A protein surface made of helices, rich in nonpolar side chains and dotted with glycines, poses a problem of fit: a binder must cover an oily, uneven patch while accommodating the polar groups around it. Here that surface belongs to the NTP pyrophosphohydrolase MazG putative catalytic core domain-containing protein from Eubacteriales, and its partner is a helical minibinder of 69 residues.

Target sequence: MDGQEFLKKTLLQAELNRLRHGNPEADATRLPLEWGLIAGEHFGHLMAALRHQDKDAIEKEVLHVSAVLLELHDALHKHGK

Starting binder: SREWAREMARNPPTTPEGGRRFKEELARRAEDPLRRLRRAARRGDVAEALDAVDELTELFMALLAHRFQ

Modelled complex:
């Protein structure tokens, strides 16, 4: 998967995360600390995948980490701090 | 870990053995900022949480550099 494909999949995953929470407005108002905790969870799963050298799990968790970091960034800018 | 992450992003390993060691070291270096992030989130400390996320992001960028080299 090249970098352009990765970016498209990251944006798609972020959109799916908004849909999974059931309300785009709720996602937009989510506190940065909540997104930070979600990021930590996925980074922890990525660490485990790296330790096991599990290529498929690494691919999956890289997309999840990227998507959640985007959501965290958006939350921080909306919160204004 | 930030300095290590930046160096690895500039010069990602190119051999299978180097790649395996890099991934193990990345996982090890992520342990402290993950702990700090979880603690900061429990305490509501936004500045500390953002600092931990910055370190994790630099580690993550090194992983992406290795992956897309």
């Amino acid at each position: 998967m090249d970098g352009q494909e990765f970016l498209k999949k990251t944006l798609l995953q972020a959109e799916l995360n908004r849909l999974r929470h059931g309300n785009p407005e709720a996602d937009a108002t989510r506190l940065p600390l909540e997104w930070g905790l979600i990021a930590g969870e996925h980074f922890g799963h990525l660490m485990a995948a790296l330790r096991h050298q599990d290529k498929d799990a690494i691919e999956k968790e890289v997309l999840h980490v990227s998507a959640v970091l985007l959501e965290l960034h958006d939350a921080l800018h909306k919160h204004g701090k | 870990s930030r300095e290590w992450a930046r160096e690895m992003a500039r010069n990602p390993p190119t051999t299978p053995e180097g790649g395996r060691r890099f991934k193990e070291e990345l996982a090890r270096r992520a342990e402290d900022p993950l702990r700090r992030l979880r603690r900061a989130a429990r305490r509501g400390d936004v500045a500390e949480a953002l600092d931990a996320v910055d370190e994790l992001t630099e580690l993550f960028m090194a992983l992406l550099a290795h992956r897309f080299q």

All structures and effects described here come from computation, not from laboratory measurement. Each variant is made from, and compared with, the working design, meaning the best one so far. Residues belong to the binder unless marked as the target's.

## Variant 1

Q: What does V46→E + R67→L do to the starting design?

A: Predicted binding is stronger. In helix 3, position 46 trades packing against target L33 for a salt bridge to target K81. Position 67 gives up its salt bridge to target E59 and instead grazes target I58 and V62. Either edit could be responsible, and both enter the working design.

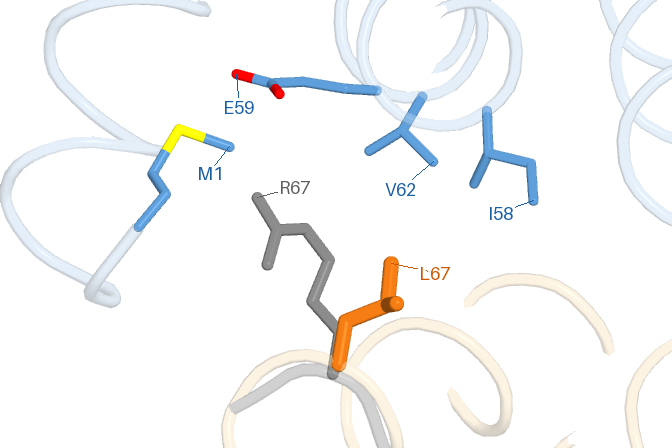
R67→L near target M1, I58, E59 and V62, with the old side chain gray, the new one orange and target residues blue. Throughout, dashed lines are the polar contacts of just the one model drawn; a bond that most other predictions lack is treated as absent in the text.

## Variant 2

Q: Does shortening an acidic side chain in helix 2, E24→D, matter?

A: Predicted binding stays about the same. Aspartate turns a faint contact with target Q53 into a hydrogen bond, but R20 stops packing against that glutamine, so the changes may cancel. E24 stays.

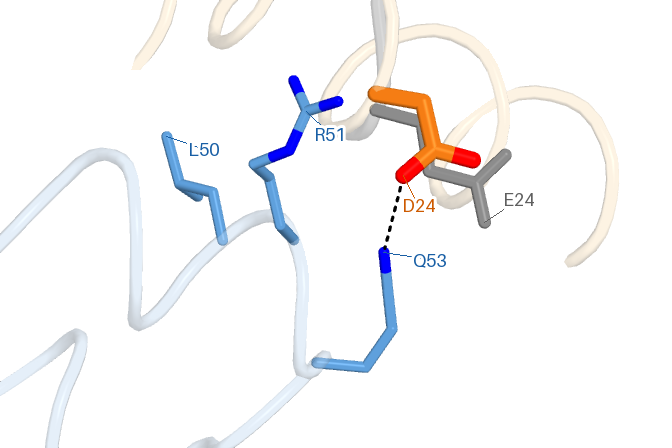
E24→D beside target L50, R51 and Q53.

## Variant 3

Q: What follows from F60→R in helix 3?

A: Predicted binding is far weaker. The phenylalanine nestles among target F43, L46, V62, V65, S66 and L69, whereas with arginine the binder cannot be placed reliably. Burying a charge in this largely nonpolar pocket is probably too costly, and F60 is kept.

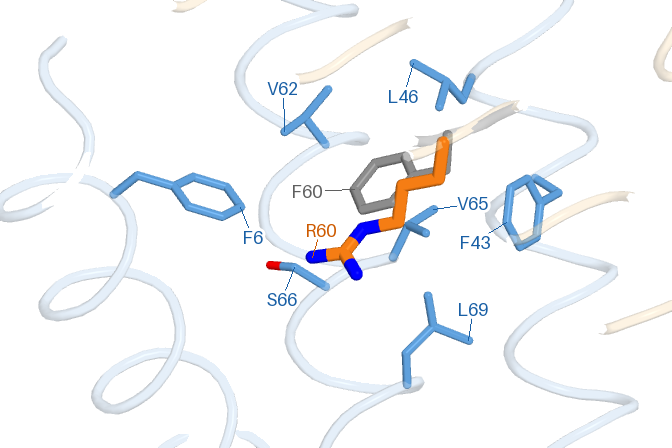
F60→R, with the variant laid onto the earlier design's pose, among target F43, L46, V62, V65 and L69.

## Variant 4

Q: How does A49→V + F60→R fare?

A: The pair gives far weaker predicted binding and is dropped. A49 only brushes target L33, and the variant's position is too uncertain to assign new contacts. Since F60→R alone does similar harm, this says little about valine at 49.

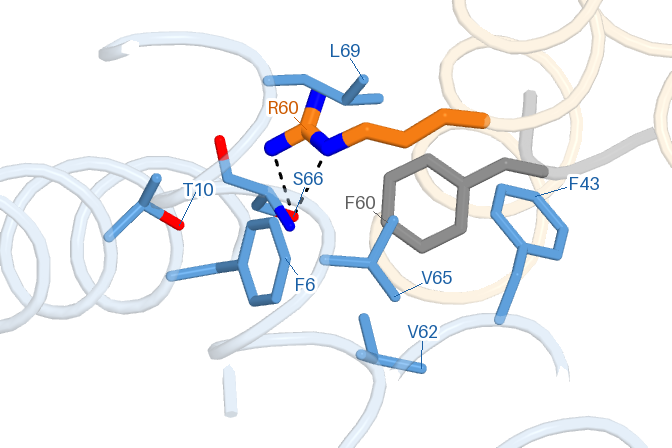
F60→R amid target F6, T10, F43, V62, V65, S66 and L69.

## Variant 5

Q: What happens with two amides, R20→N + L67→Q?

A: Binding is predicted to be weaker. R20, in helix 2, packs against target Q53 and hydrogen-bonds to its backbone, while asparagine hardly reaches it. Glutamine at 67 still grazes target I58 but loses target V62. Either loss could matter, and neither edit is kept.

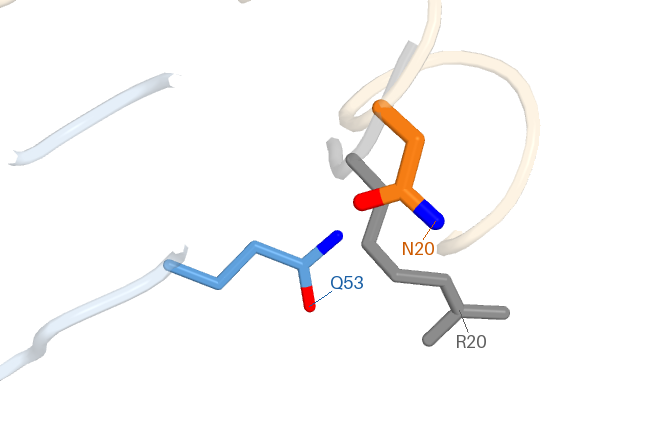
R20→N next to target Q53.

## Variant 6

Q: What is the effect of R20→D + L63→V?

A: Predicted binding hardly moves, so the working design stands. Aspartate also loses the hydrogen bond to target Q53, and the shorter valine in helix 3 keeps target L50 but releases target L46. New packing of A30 and L59 against target F43 may compensate.

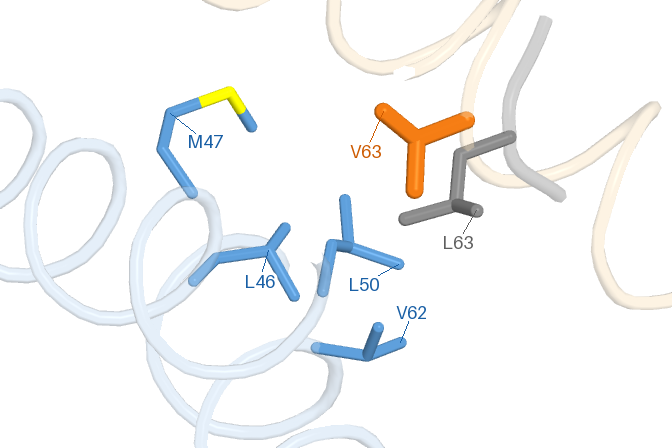
L63→V near target L46, M47, L50 and V62.

## Variant 7

Q: Where does E24→Y + L34→A lead?

A: It leads to weaker predicted binding, and both edits are discarded. Tyrosine, like glutamate, only skims target Q53. In helix 2, L34 lies against target G40 and F43, whereas alanine makes no lasting contact. That lost cover is the likelier cause, though the pair does not isolate it.

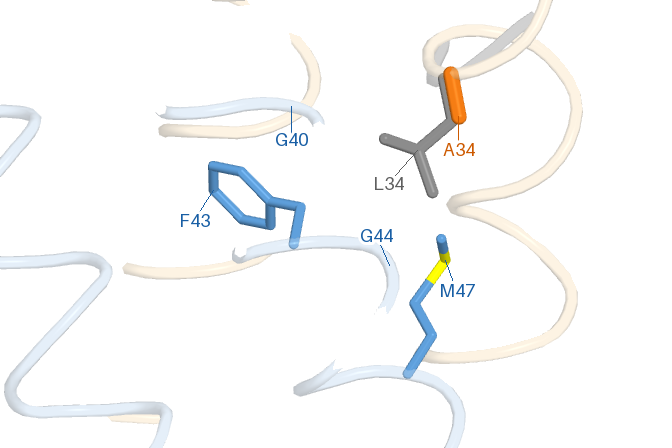
L34→A opposite target G40, F43, G44 and M47.

## Variant 8

Q: What does a polar replacement in helix 2, L37→N, do?

A: It makes predicted binding stronger. Leucine sits loosely by target G36 and G40, while asparagine hydrogen-bonds to the backbone of target G36. Glycine leaves its backbone accessible, which plausibly suits a short amide. Elsewhere, E46 gains a hydrogen bond to the backbone of target L33. N37 joins the working design.

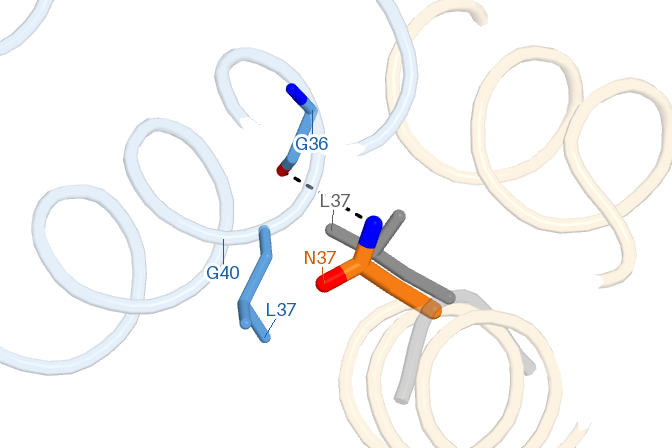
L37→N beside target G36, L37 and G40.

## Variant 9

Q: And the same swap in helix 3, L67→N?

A: Here predicted binding is weaker, so L67 stays. Leucine lightly touches target I58 and V62, and asparagine reaches only the latter. Together with variant 5, this suggests that these nonpolar neighbors prefer a nonpolar partner, even when contact is light.

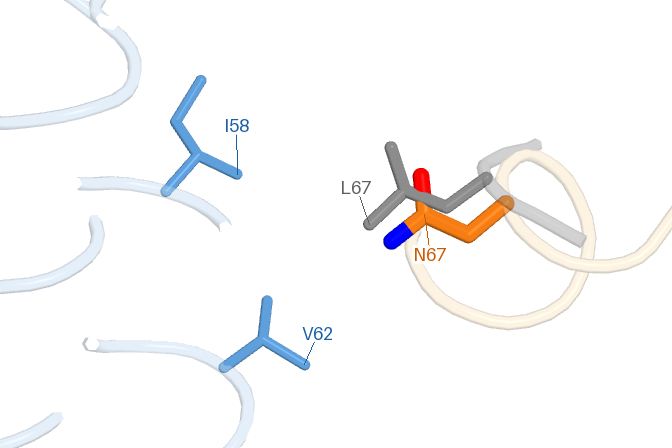
L67→N near target I58 and V62.

## Variant 10

Q: How does A27→D + F60→L compare?

A: Predicted binding is roughly unchanged. Leucine only skirts the pocket that phenylalanine fills, while aspartate in helix 2 preserves packing against target M47 and R51 and adds a salt bridge to the latter. A gain may offset a loss, or leucine may simply be adequate. Neither edit is adopted.

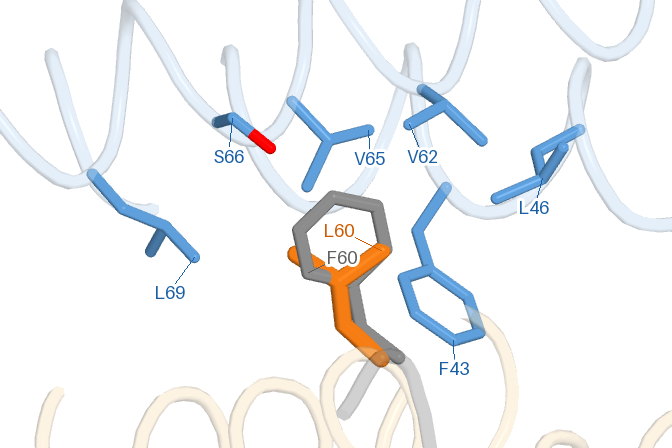
F60→L among target F43, L46, V62, V65, S66 and L69.

## Variant 11

Q: What comes of K23→R + L67→A?

A: Weaker binding is predicted, and the pair is set aside. Arginine in helix 2 retains lysine's contact with target L50 and replaces packing against target Q53 with a hydrogen bond. Alanine loses touch with target I58 and V62. This fits a preference for leucine at 67, although K23→R may contribute.

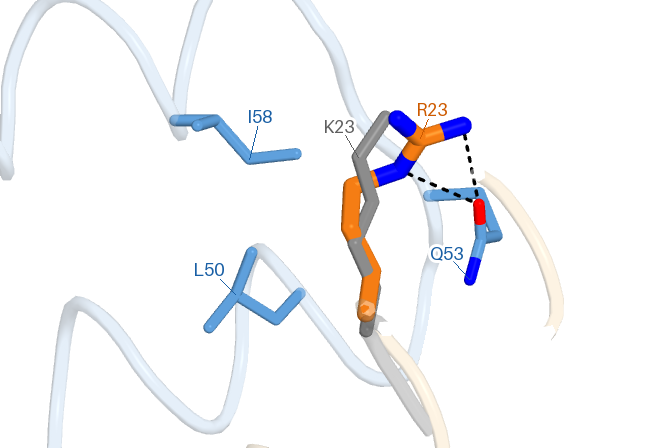
K23→R near target L50, Q53 and I58.

## Variant 12

Q: Does E24→R + F68→H shift the balance?

A: Predicted binding remains about level. Position 24 still only brushes target Q53 despite its reversed charge. At the end of helix 3, histidine rests against target F6 as phenylalanine does, suggesting that either ring serves. The working design is unchanged.

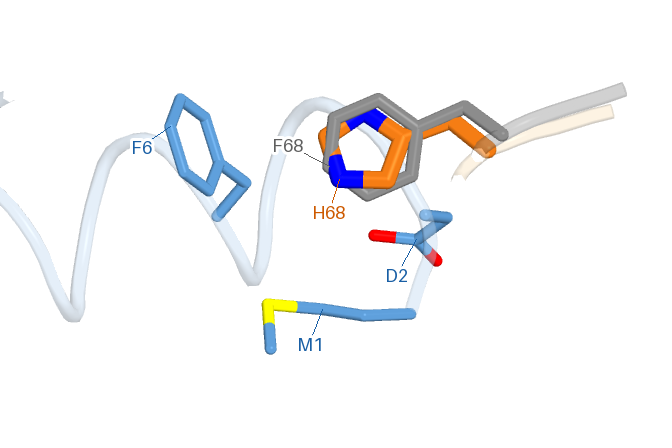
F68→H beside target M1, D2 and F6.

## Variant 13

Q: What do two larger side chains, A30→K + V53→I, bring?

A: They bring far weaker predicted binding and are not kept. Lysine in helix 2 adds target F43 to alanine's contact with target M47. Isoleucine in helix 3 keeps target G36 but loses target A39. R20 also lets go of target Q53, and K23 of target L50. Extra bulk at either position may disturb how the helices sit.

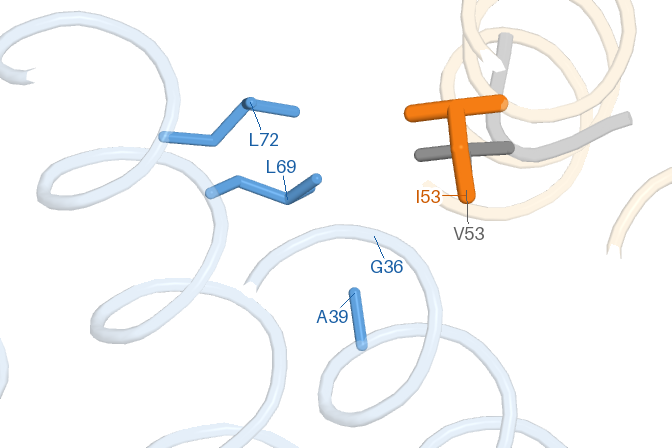
V53→I facing target G36, A39, L69 and L72.

## Variant 14

Q: What results from A30→S + L64→F?

A: Binding is predicted to be far weaker, so both edits are dropped. Position 30 still meets target M47, and position 64, in helix 3, still meets target F6. R20 and K23 lose their hold on target Q53, but the contacts do not explain so large a decline.

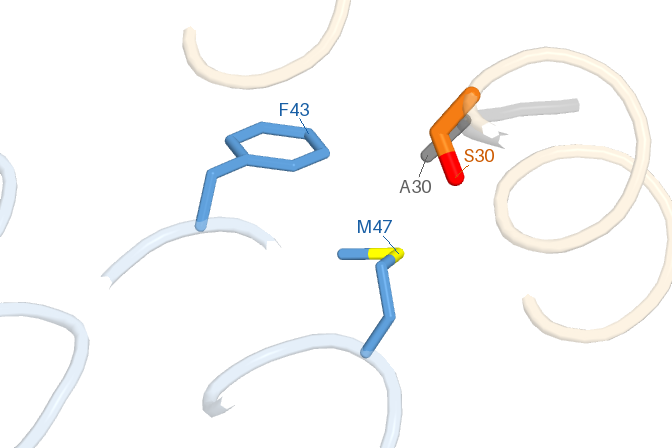
A30→S beside target F43 and M47.

## Variant 15

Q: How do two valines in helix 3, A49→V + L56→V, perform?

A: Predicted binding becomes stronger. V49 packs against target L33 and G36, where alanine only grazes the former, and V56 keeps leucine's contact with target F43. A30 and L59 also settle against target F43, although contacts with target Q53 are lost. The helix may now fit more evenly, but neither edit can take sole credit. Both are carried forward.

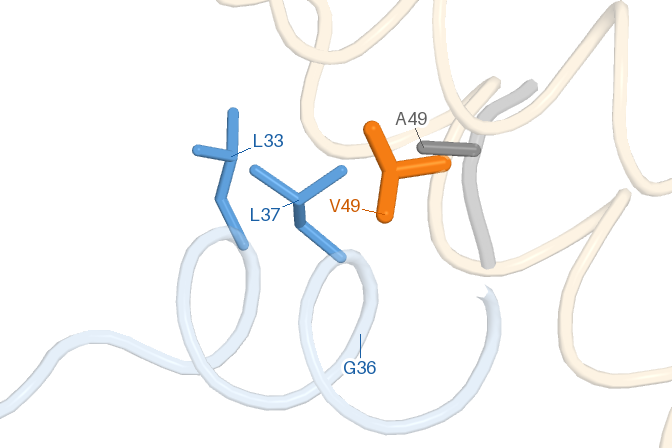
A49→V near target L33, G36 and L37.

## Variant 16

Q: What does L26→F + V56→Q change?

A: Predicted binding is far weaker, and the variant has no dependable bound position. In the working design, L26 in helix 2 covers target M47, and V56 covers target F43. A bulky ring may crowd the first site, or a polar amide may suit the second poorly. Neither edit is retained.

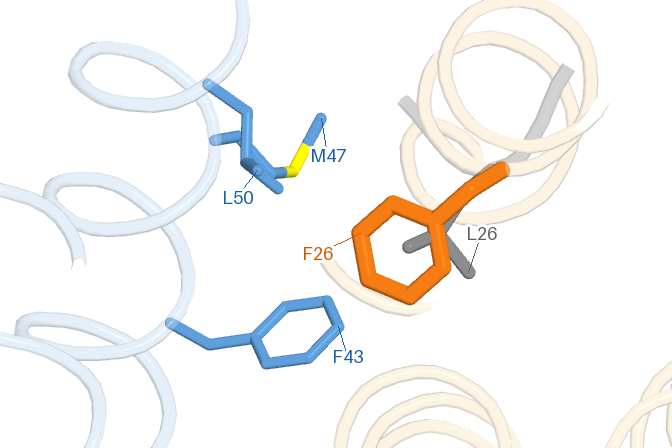
L26→F near target F43, M47 and L50.

## Variant 17

Q: What happens when T57→A trims a side chain in helix 3?

A: There is little change in predicted binding. Both residues make only glancing contact with target L69, so the hydroxyl seems to contribute little. T57 stays.

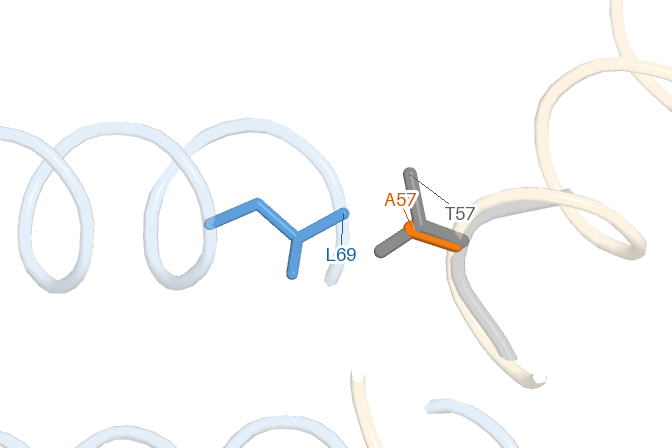
T57→A next to target L69.

## Variant 18

Q: What does A30→L do on its own?

A: It leaves predicted binding weaker, so A30 remains. Alanine meets target F43 and M47, whereas leucine meets only the methionine. L26 also loses target M47, and L59 loses target F43. Leucine probably props open a close fit, consistent with variant 13.

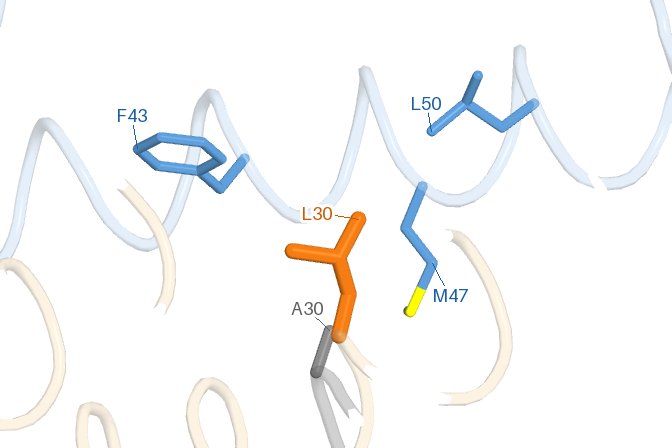
A30→L among target F43, M47 and L50.

## The final design

The overall best is variant 15, which carries L37→N + V46→E + A49→V + L56→V + R67→L. Its predicted binding is far stronger than the starting design's, and its interface is modelled with confidence.

Final binder: SREWAREMARNPPTTPEGGRRFKEELARRAEDPLRRNRRAARRGDEAEVLDAVDEVTELFMALLAHLFQ

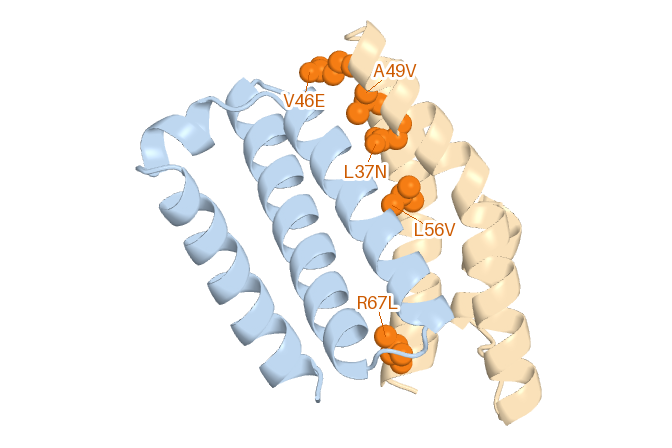
The final complex, with the target pale blue, the binder pale orange and side chains that differ from the start as orange spheres.

## What this target wants

The predictions favor a nonpolar face with closely matched side-chain sizes. F60 fills the main pocket, while L26, A30, L34, V56 and L59 cover target F43 and M47. Valines at 49 and 53 lie against target G36, and L63, L64 and F68 extend the nonpolar cover, with leucine the favored choice at 67.

Polar groups appear useful where they have a specific partner: N37 with the backbone of target G36, and E46 with target K81 and the backbone of target L33. Positions 24 and 57 seem tolerant, and contacts with target Q53 look dispensable.

The predictions argue most directly against arginine at 60, leucine at 30 and asparagine at 67. Paired edits also suggest caution about other replacements of A30, trimming L34 or L67, enlarging positions 26, 53 or 64, and making position 56 polar.